# Editing an antibody Fv against a Burkholderia LysR family regulator

Our target was a LysR family transcriptional regulator from Burkholderia, or possibly one domain of it: MNLLEAMRVFVAVVEHGGLSGAASELKLDEAQVSDRIDCLERYLGCRLLQCRVHDVACTDAGVAFHVCCRRTLSAVEQAIDSAGAQAPDAHDTAHCTDFPPPGAARASSQRLSP

Our starting binder was this antibody Fv: VH: QVQLQESGPGLVKPSETLSLTCTVSGFSHSSKNVHWVRQAPGKGLEWLGVIFSSGVIYYNTPFTSRLTISVDTSKNQFSLKLSSVTAADTAVYYCARGSYRSLDHWGQGTLVTVSS VL: EIVLTQSPDFQSVTPKEKVTITCRASQSVSKDLHWYQQKPDQSPKLLIKHASELASGIPSRFSGSGSGTDFTLTINSLEAEDAATYYCQQTFNFPLTFGQGTKLEIK

Here is the predicted structure of the unmutated complex.
Amino acid sequence: MNLLEAMRVFVAVVEHGGLSGAASELKLDEAQVSDRIDCLERYLGCRLLQCRVHDVACTDAGVAFHVCCRRTLSAVEQAIDSAGAQAPDAHDTAHCTDFPPPGAARASSQRLSP
Amino acid sequence: QVQLQESGPGLVKPSETLSLTCTVSGFSHSSKNVHWVRQAPGKGLEWLGVIFSSGVIYYNTPFTSRLTISVDTSKNQFSLKLSSVTAADTAVYYCARGSYRSLDHWGQGTLVTVSS
Amino acid sequence: EIVLTQSPDFQSVTPKEKVTITCRASQSVSKDLHWYQQKPDQSPKLLIKHASELASGIPSRFSGSGSGTDFTLTINSLEAEDAATYYCQQTFNFPLTFGQGTKLEIK
Repeated sequence: MNLLEAMRVFVAVVEHGGLSGAASELKLDEAQVSDRIDCLERYLGCRLLQCRVHDVACTDAGVAFHVCCRRTLSAVEQAIDSAGAQAPDAHDTAHCTDFPPPGAARASSQRLSP
Repeated sequence: QVQLQESGPGLVKPSETLSLTCTVSGFSHSSKNVHWVRQAPGKGLEWLGVIFSSGVIYYNTPFTSRLTISVDTSKNQFSLKLSSVTAADTAVYYCARGSYRSLDHWGQGTLVTVSS
Repeated sequence: EIVLTQSPDFQSVTPKEKVTITCRASQSVSKDLHWYQQKPDQSPKLLIKHASELASGIPSRFSGSGSGTDFTLTINSLEAEDAATYYCQQTFNFPLTFGQGTKLEIK
């Protein structure tokens, strides 16, 4: 699961007030939107949304998570912009030739995998 | 057709609470995200806050202690209350529909004057 | 808080001329930048959403461009009815913020 993409999908669902608006905005189908919400809820261990006939409502966890998502996504976008703020075509960048030993790099990874 | 209409008293005394209602129509089966924006005479636009149909609310930072935004979904009515007002709160107050981050429909606005 | 600075504050223009208004954000707002028109004694009206998308019912003489920190609203052939104040708004971060406005008058 791509957590950042799942967070973007959740924010879109909340702010559009439904799956169909989010699907249209993100150029996904509703099944893809629903699947990413389901994966996110499983990862967090709680429900974020309640389905209703006419609208989508947040649970208490969903309200709190929306706040966190907006802050997190904004910080990620700013970090990406800062990393790209250097002169274009910095061609003297060395290729990544080595990777740290796998055991040394994994201490805090929290990924969910099928 | 989406329509929004602000209503409330035009005059409020200092230190009292400004209370406004926004009545909406034409939001059939769509999201009811409502923003409040104000404009002091001769000045620019100032965003006050938003309530999303999902129940999430955000306030502009200077207003977090004085501002309450709420909704009565059964009546399609949104409310704004601003406590402890001063002359600096004199402005035209707008409600507007949020359509995924843009404000695509605005009410006519209502002038609120804070004066003794 | 993201500050939006518009330029110019005021411009007096002749009909049929091209008008350019800029909006600079204090930090990147991606494409979450929108433009509004406000005629005297009227409510604001959405012109451009997401930096470059024309809102429903807006004449094609209006266009928008930009991403990140630098944005432009262009009126390609100014008409008398375009005399108004123009605002940019960012919706990338809360609190949402507006630029200070650009007033256009007809010579």

Every structure and binding effect I describe was predicted by computation, not measured. Binder residues carry VH or VL, and numbering runs sequentially along each chain, with no antibody scheme applied.

Let's look at the site, which was mostly helical. VH met the target around V14, E15, H16 and E25, at loop residue C58, and along V63, H66 and V67. VL continued along target R70, S74, E77 and D81. A script chose the edits, and each variant was built on the running best, initially the starting design.

## 1. VH F52N

Relative to the running best, VH F52N seemed to strongly disfavor complex formation. The phenylalanine, in CDR-H2, had rested against target E15, and with asparagine the binder could not be placed reliably. Perhaps a small polar amide could not replace that nonpolar surface. The edit was dropped.

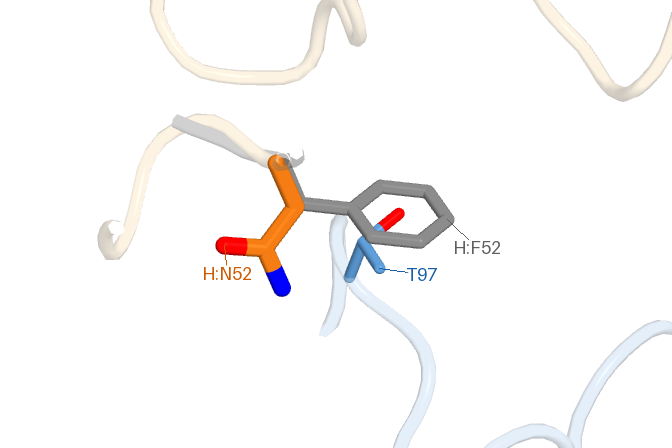
VH F52N near target T97, with the old binder laid onto the new pose, the old side chain gray, the new one orange and target residues blue. In every panel, a dashed line is a polar contact in that particular model; the text goes by what most predictions agree on, which may be fewer bonds.

## 2. VH R101W + VL L96Y

VH R101W + VL L96Y, compared with the running best, was predicted to reduce affinity sharply. VH R101, in CDR-H3, had formed a salt bridge with target E15, despite lying near the like-charged target R70. VL L96, in CDR-L3, had made no consistent contact. No dependable pose emerged, and the pair was discarded. The lost charge or the bulk of either new ring could have been responsible.

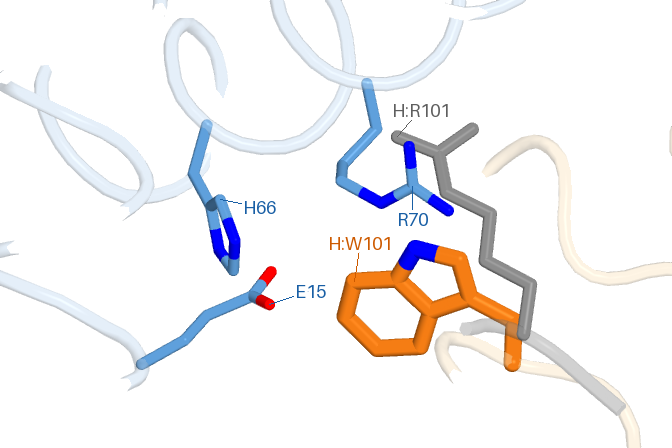
VH R101W with target E15, H66 and R70, the old binder laid onto the new pose.

## 3. VL F92R

Now, when it came to VL F92R, predicted binding stayed about where it was. In CDR-L3, phenylalanine had lain against target S74 and E77. Arginine instead formed a salt bridge with E77 and a backbone hydrogen bond to target R70. Meanwhile, VH Y100 left target E15 and VL S28 lost its hydrogen bond to target D81, so gains and losses may have cancelled. Phenylalanine stayed.

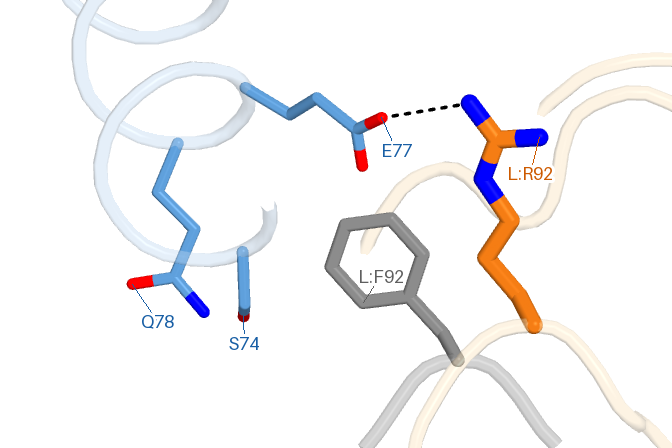
VL F92R with target S74, E77 and Q78.

## 4. VH F52L

Relative to the running best, VH F52L seemed to favor complex formation. Where phenylalanine had pressed on target E15, leucine only grazed target V14, E15 and H66. But the pose shifted, bringing VH V56 against target C58. My reading is that leucine kept the position nonpolar while letting the loop settle differently. This became the running best.

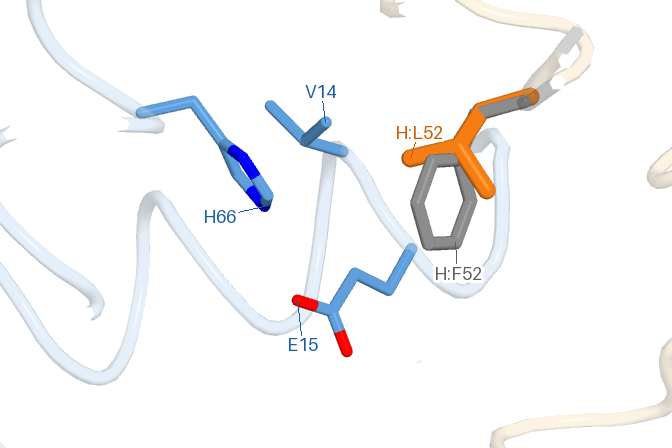
VH F52L with target V14, E15 and H66.

## 5. VH L52D + VH Y100H

VH L52D + VH Y100H was predicted to leave affinity far below that of the running best. The leucine's contacts had been light, while VH Y100, in CDR-H3, had lain against target E15, H16 and E25. The variant had no trustworthy pose and was set aside. Aspartate near E15 could have brought charge repulsion, although I cannot separate that from losing the tyrosine.

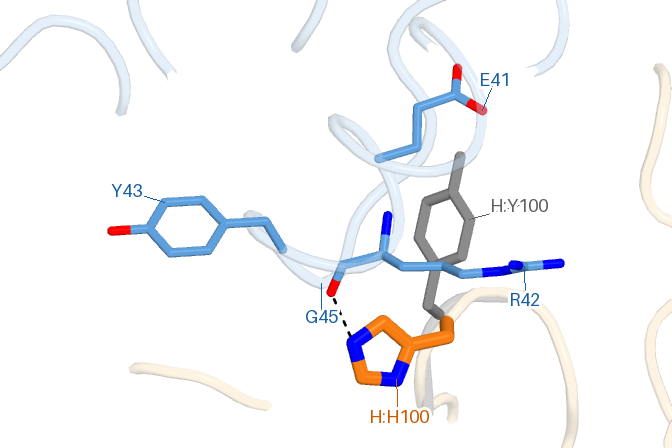
VH Y100H with target E41, R42, Y43 and G45, the old binder laid onto the new pose.

## 6. VL F92L

With VL F92L, modelled binding got better. Phenylalanine had contacted target S74 and E77, with a backbone hydrogen bond to target R70. In a shifted pose, leucine kept that bond, added another to S74, and nestled against S74 and target Q78. VL S28 also gained packing and a backbone hydrogen bond with Q78. The smaller side chain plausibly let VL fit the helix more closely, and it was carried forward.

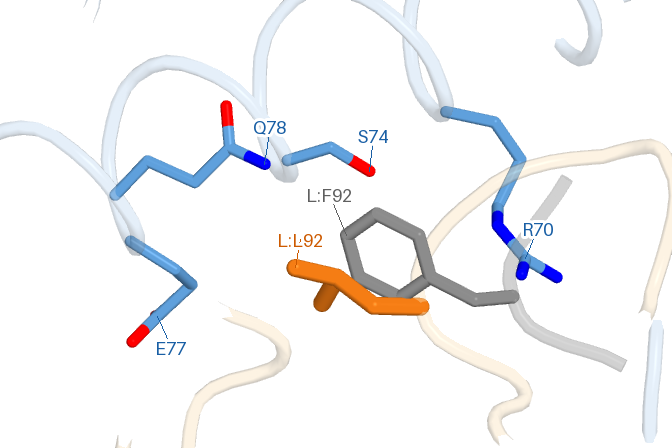
VL F92L with target R70, S74, E77 and Q78.

## 7. VH N33R

Against the running best, VH N33R appeared to disfavor complex formation heavily. This CDR-H1 asparagine had hydrogen-bonded to the backbone of target E15. Arginine near a glutamate sounds attractive, yet no convincing pose was found, possibly because such a long side chain did not fit where a short amide had. Asparagine was retained.

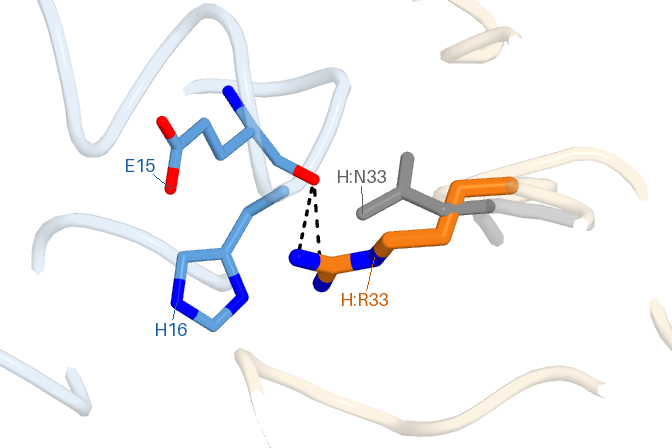
VH N33R with target E15 and H16.

## 8. VL L92G

VL L92G, compared with the running best, was predicted to cost a great deal of affinity. Leucine had engaged target R70, S74 and Q78, whereas glycine merely brushed R70. The pose moved, VL S28 lost its backbone bond to Q78, and VH H29 left target H54. Even the backbone bonds here probably depended on a side chain steadying the loop. Leucine remained.

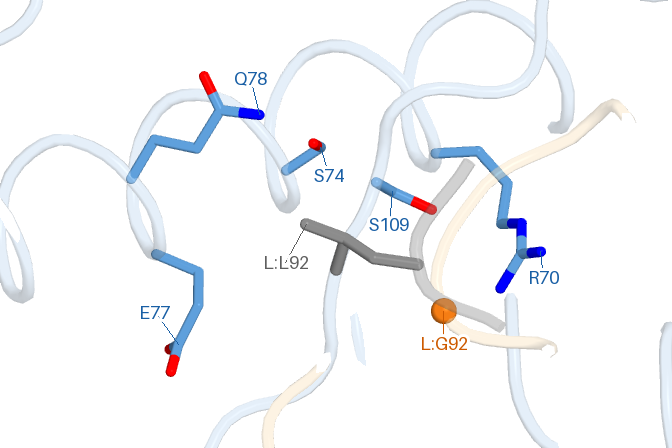
VL L92G with target R70, S74, E77, Q78 and S109.

## 9. VH Y59D + VL F94R

As for VH Y59D + VL F94R, computed binding got much worse. VH Y59, in CDR-H2, had shared a backbone hydrogen bond with L112 in the target's tail. VL F94, in CDR-L3, had leaned on target R70 and P114. The new complex could not be modelled with confidence, and neither edit was kept. Arginine facing R70 suggests repulsion, but the aspartate may also have contributed.

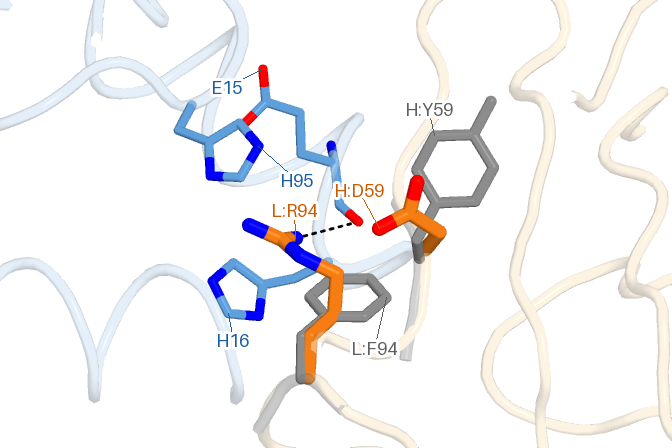
VH Y59D + VL F94R with target E15, H16 and H95, the old binder laid onto the new pose.

## 10. VH S54A + VL D32R

Relative to the running best, VH S54A + VL D32R seemed to favor complex formation. In CDR-H2, serine had hydrogen-bonded to the backbone of target V14. Alanine bonded to V14 through its own backbone, kept the backbone bond with target C58, and added packing against target A57. In CDR-L1, aspartate had lacked a steady partner, while arginine reached target E77 to form a salt bridge.

Elsewhere, VH L52 and VH S53 gained contacts around target E15 and H16, although VH H29 left target H54, and VL T91 and VL L92 lost backbone bonds to target R70. Either a snugger loop or better charge pairing could explain the gain. Both edits were carried forward.

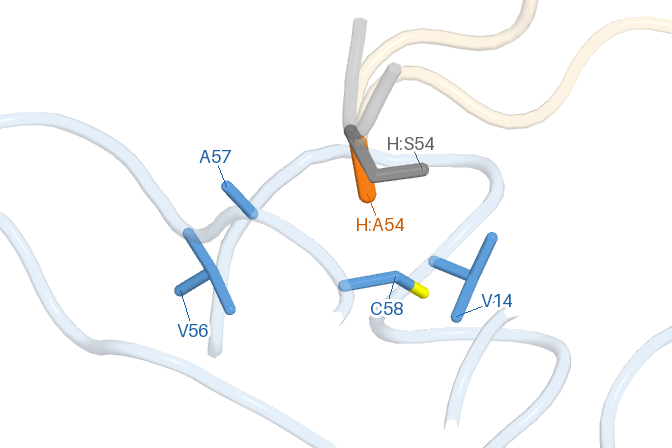
VH S54A with target V14, V56, A57 and C58.

## 11. VH S99F

VH S99F was predicted to roughly preserve the affinity of the running best. This CDR-H3 serine had made no lasting contact. Phenylalanine reached target H16 and VL L92 regained its bond to target R70, but VH Y100 lost its packing against target E25. It looked like an even trade, and was not adopted.

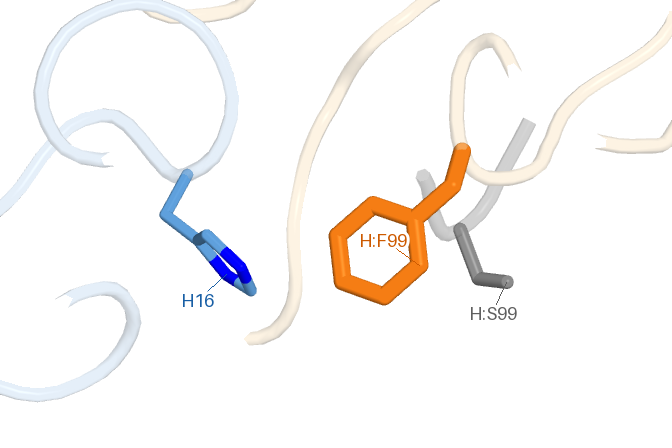
VH S99F with target H16.

## 12. VL L92F

When it came to the reversion VL L92F, predicted binding got worse. Both residues touched target S74, E77 and Q78 and made a backbone bond to S74. The differences lay elsewhere: VH S53 let go of target E15 and H16, and VL Q27 lost its hydrogen bond to Q78, though VH R101 gained a salt bridge with target E25. The larger ring may have disturbed the wider fit, so leucine stayed.

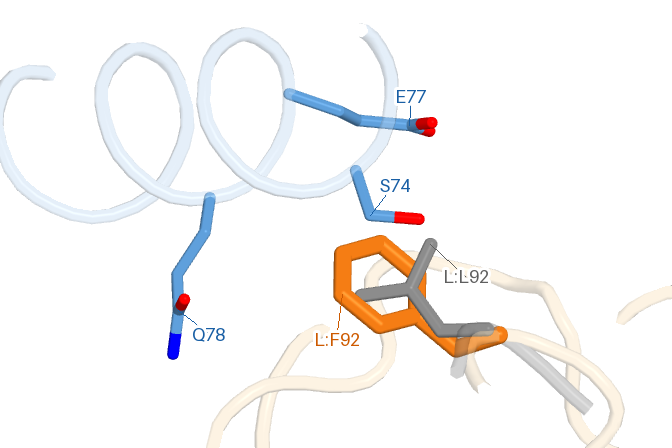
VL L92F with target S74, E77 and Q78.

## 13. VL F94Y

Relative to the running best, VL F94Y seemed to leave complex formation essentially unaffected. Either ring lay against target R70, as aromatic rings often do with arginine, and the added hydroxyl found no target partner. The edit was not kept.

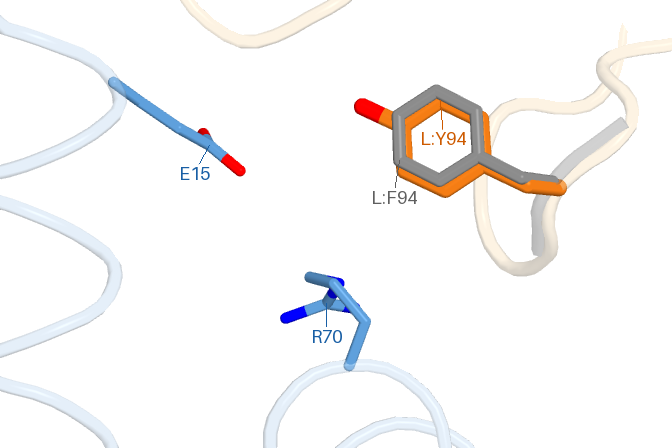
VL F94Y with target E15 and R70.

## 14. VH S30T

VH S30T, compared with the running best, was expected to leave affinity much the same. Neither serine nor threonine at this CDR-H1 position engaged the target consistently, so the extra methyl presumably had little to act on. Serine remained.

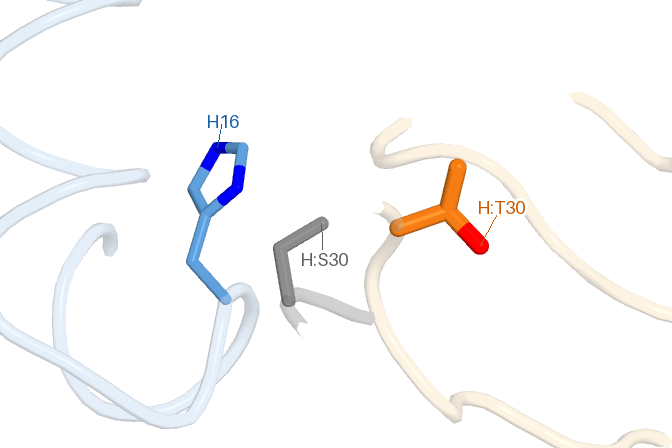
VH S30T with target H16.

## 15. VH Y58V

Now, with VH Y58V, modelled binding got worse. This CDR-H2 tyrosine had hydrogen-bonded to target H66 and covered both H66 and target V67. Valine maintained none of that, apparently lacking the reach as well as the hydroxyl. Tyrosine was retained.

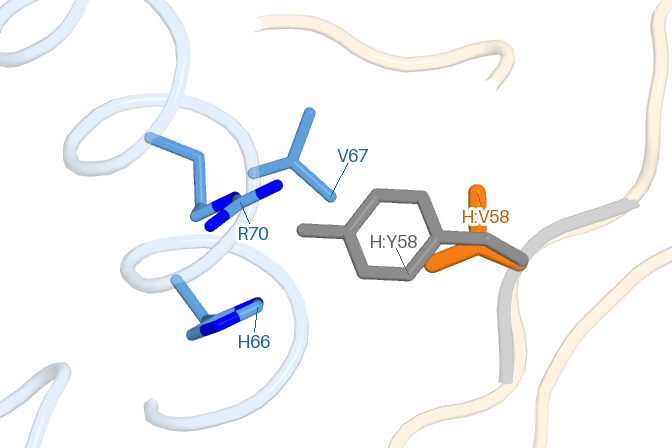
VH Y58V with target H66, V67 and R70.

## 16. VL K31D

Against the running best, VL K31D appeared to make little difference to complex formation. Neither residue at this CDR-L1 position held a target contact, which may be why reversing the charge was tolerated. Other contacts came and went: at target D81, for example, VL S28 gained packing while VL S67 lost a hydrogen bond. Lysine stayed.

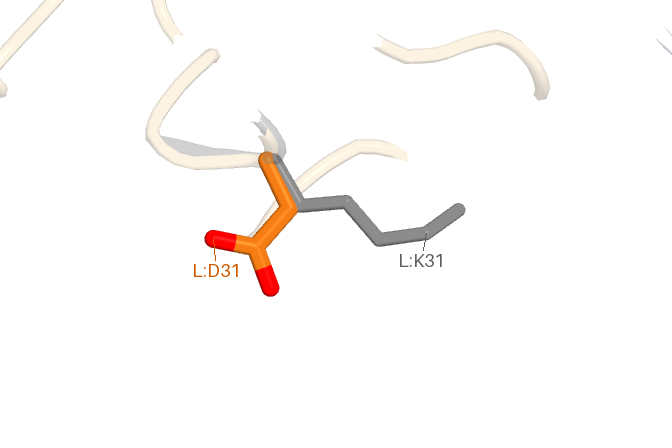
VL K31D, the old binder laid onto the new pose, with no target residue close enough to draw.

## 17. VH S30T + VL F94Y

VH S30T + VL F94Y was predicted to keep affinity near that of the running best, as each edit had alone. The threonine still lacked a steady partner, and the tyrosine still met target R70. VH R101 gained a salt bridge with target E25 and VL L92 a backbone bond to R70, while VH S53 left target H16. The pair was not adopted.

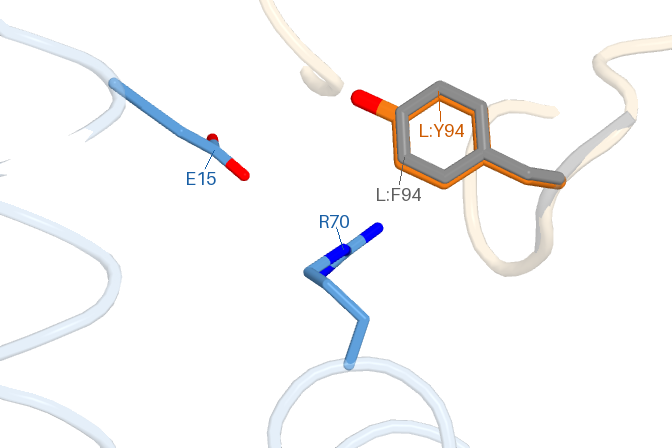
VL F94Y with target E15 and R70.

## 18. VH L52Y + VH Y100K

When it came to VH L52Y + VH Y100K, predicted binding got better. VH Y52 rested against target E15, as leucine had. VH K100 kept the packing against target E25 but not the old tyrosine's hydrogen bond. VL T91 and VL L92 regained backbone bonds to target R70, while VH S53 lost its contacts with target E15 and H16, and VH A54 its bond with target V14.

These contacts do not clearly explain the gain. Lysine might have suited the acidic surroundings, but it showed no salt bridge, and neither edit was tested alone. Both were kept.

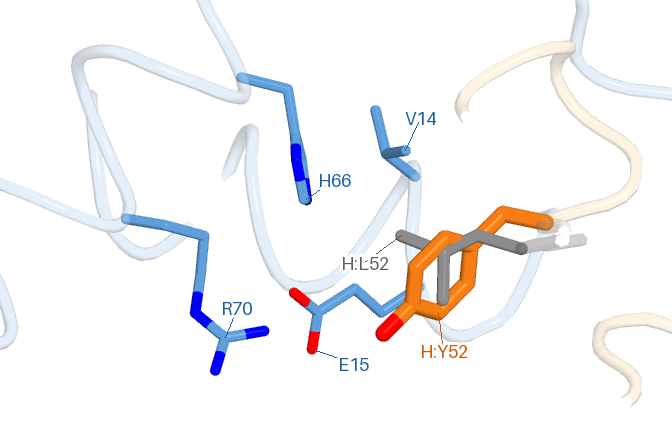
VH L52Y with target V14, E15, H66 and R70.

## What this target wants from a binder

The overall best carried VH F52Y + VH S54A + VH Y100K + VL D32R + VL F92L. It was predicted to bind far better than the start, with a confidently modelled interface.

Its sequence was: VH: QVQLQESGPGLVKPSETLSLTCTVSGFSHSSKNVHWVRQAPGKGLEWLGVIYSAGVIYYNTPFTSRLTISVDTSKNQFSLKLSSVTAADTAVYYCARGSKRSLDHWGQGTLVTVSS VL: EIVLTQSPDFQSVTPKEKVTITCRASQSVSKRLHWYQQKPDQSPKLLIKHASELASGIPSRFSGSGSGTDFTLTINSLEAEDAATYYCQQTLNFPLTFGQGTKLEIK

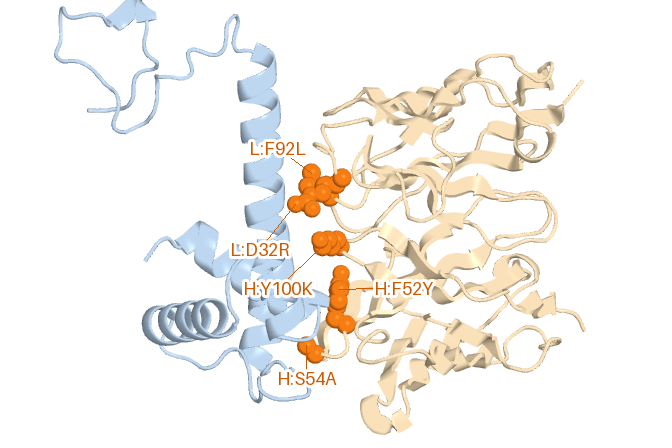
The whole final complex, with the target pale blue, the binder pale orange and side chains that differ from the start as orange spheres.

So what should you take away? Around target E15, the predictions favored a short amide at VH 33 and leucine or an aromatic ring at VH 52, with VH R101 supplying a salt bridge. Along target H66 to Q78, they favored tyrosine at VH 58 and the medium-sized, nonpolar leucine at VL 92, and accepted either phenylalanine or tyrosine at VL 94.

They also favored designs with alanine at VH 54 and positive side chains facing target glutamates, VL R32 at E77 and VH K100 at E25, although each of these arrived with another edit. Changes at VH 30, VH 99 and VL 31 offered little.

The predictions argued against asparagine at VH 52, arginine at VH 33, valine at VH 58, and glycine or a return to phenylalanine at VL 92. More tentatively, since the evidence came from paired edits, they favored keeping the salt bridge to target E15 and avoiding new like charges beside target E15 or R70.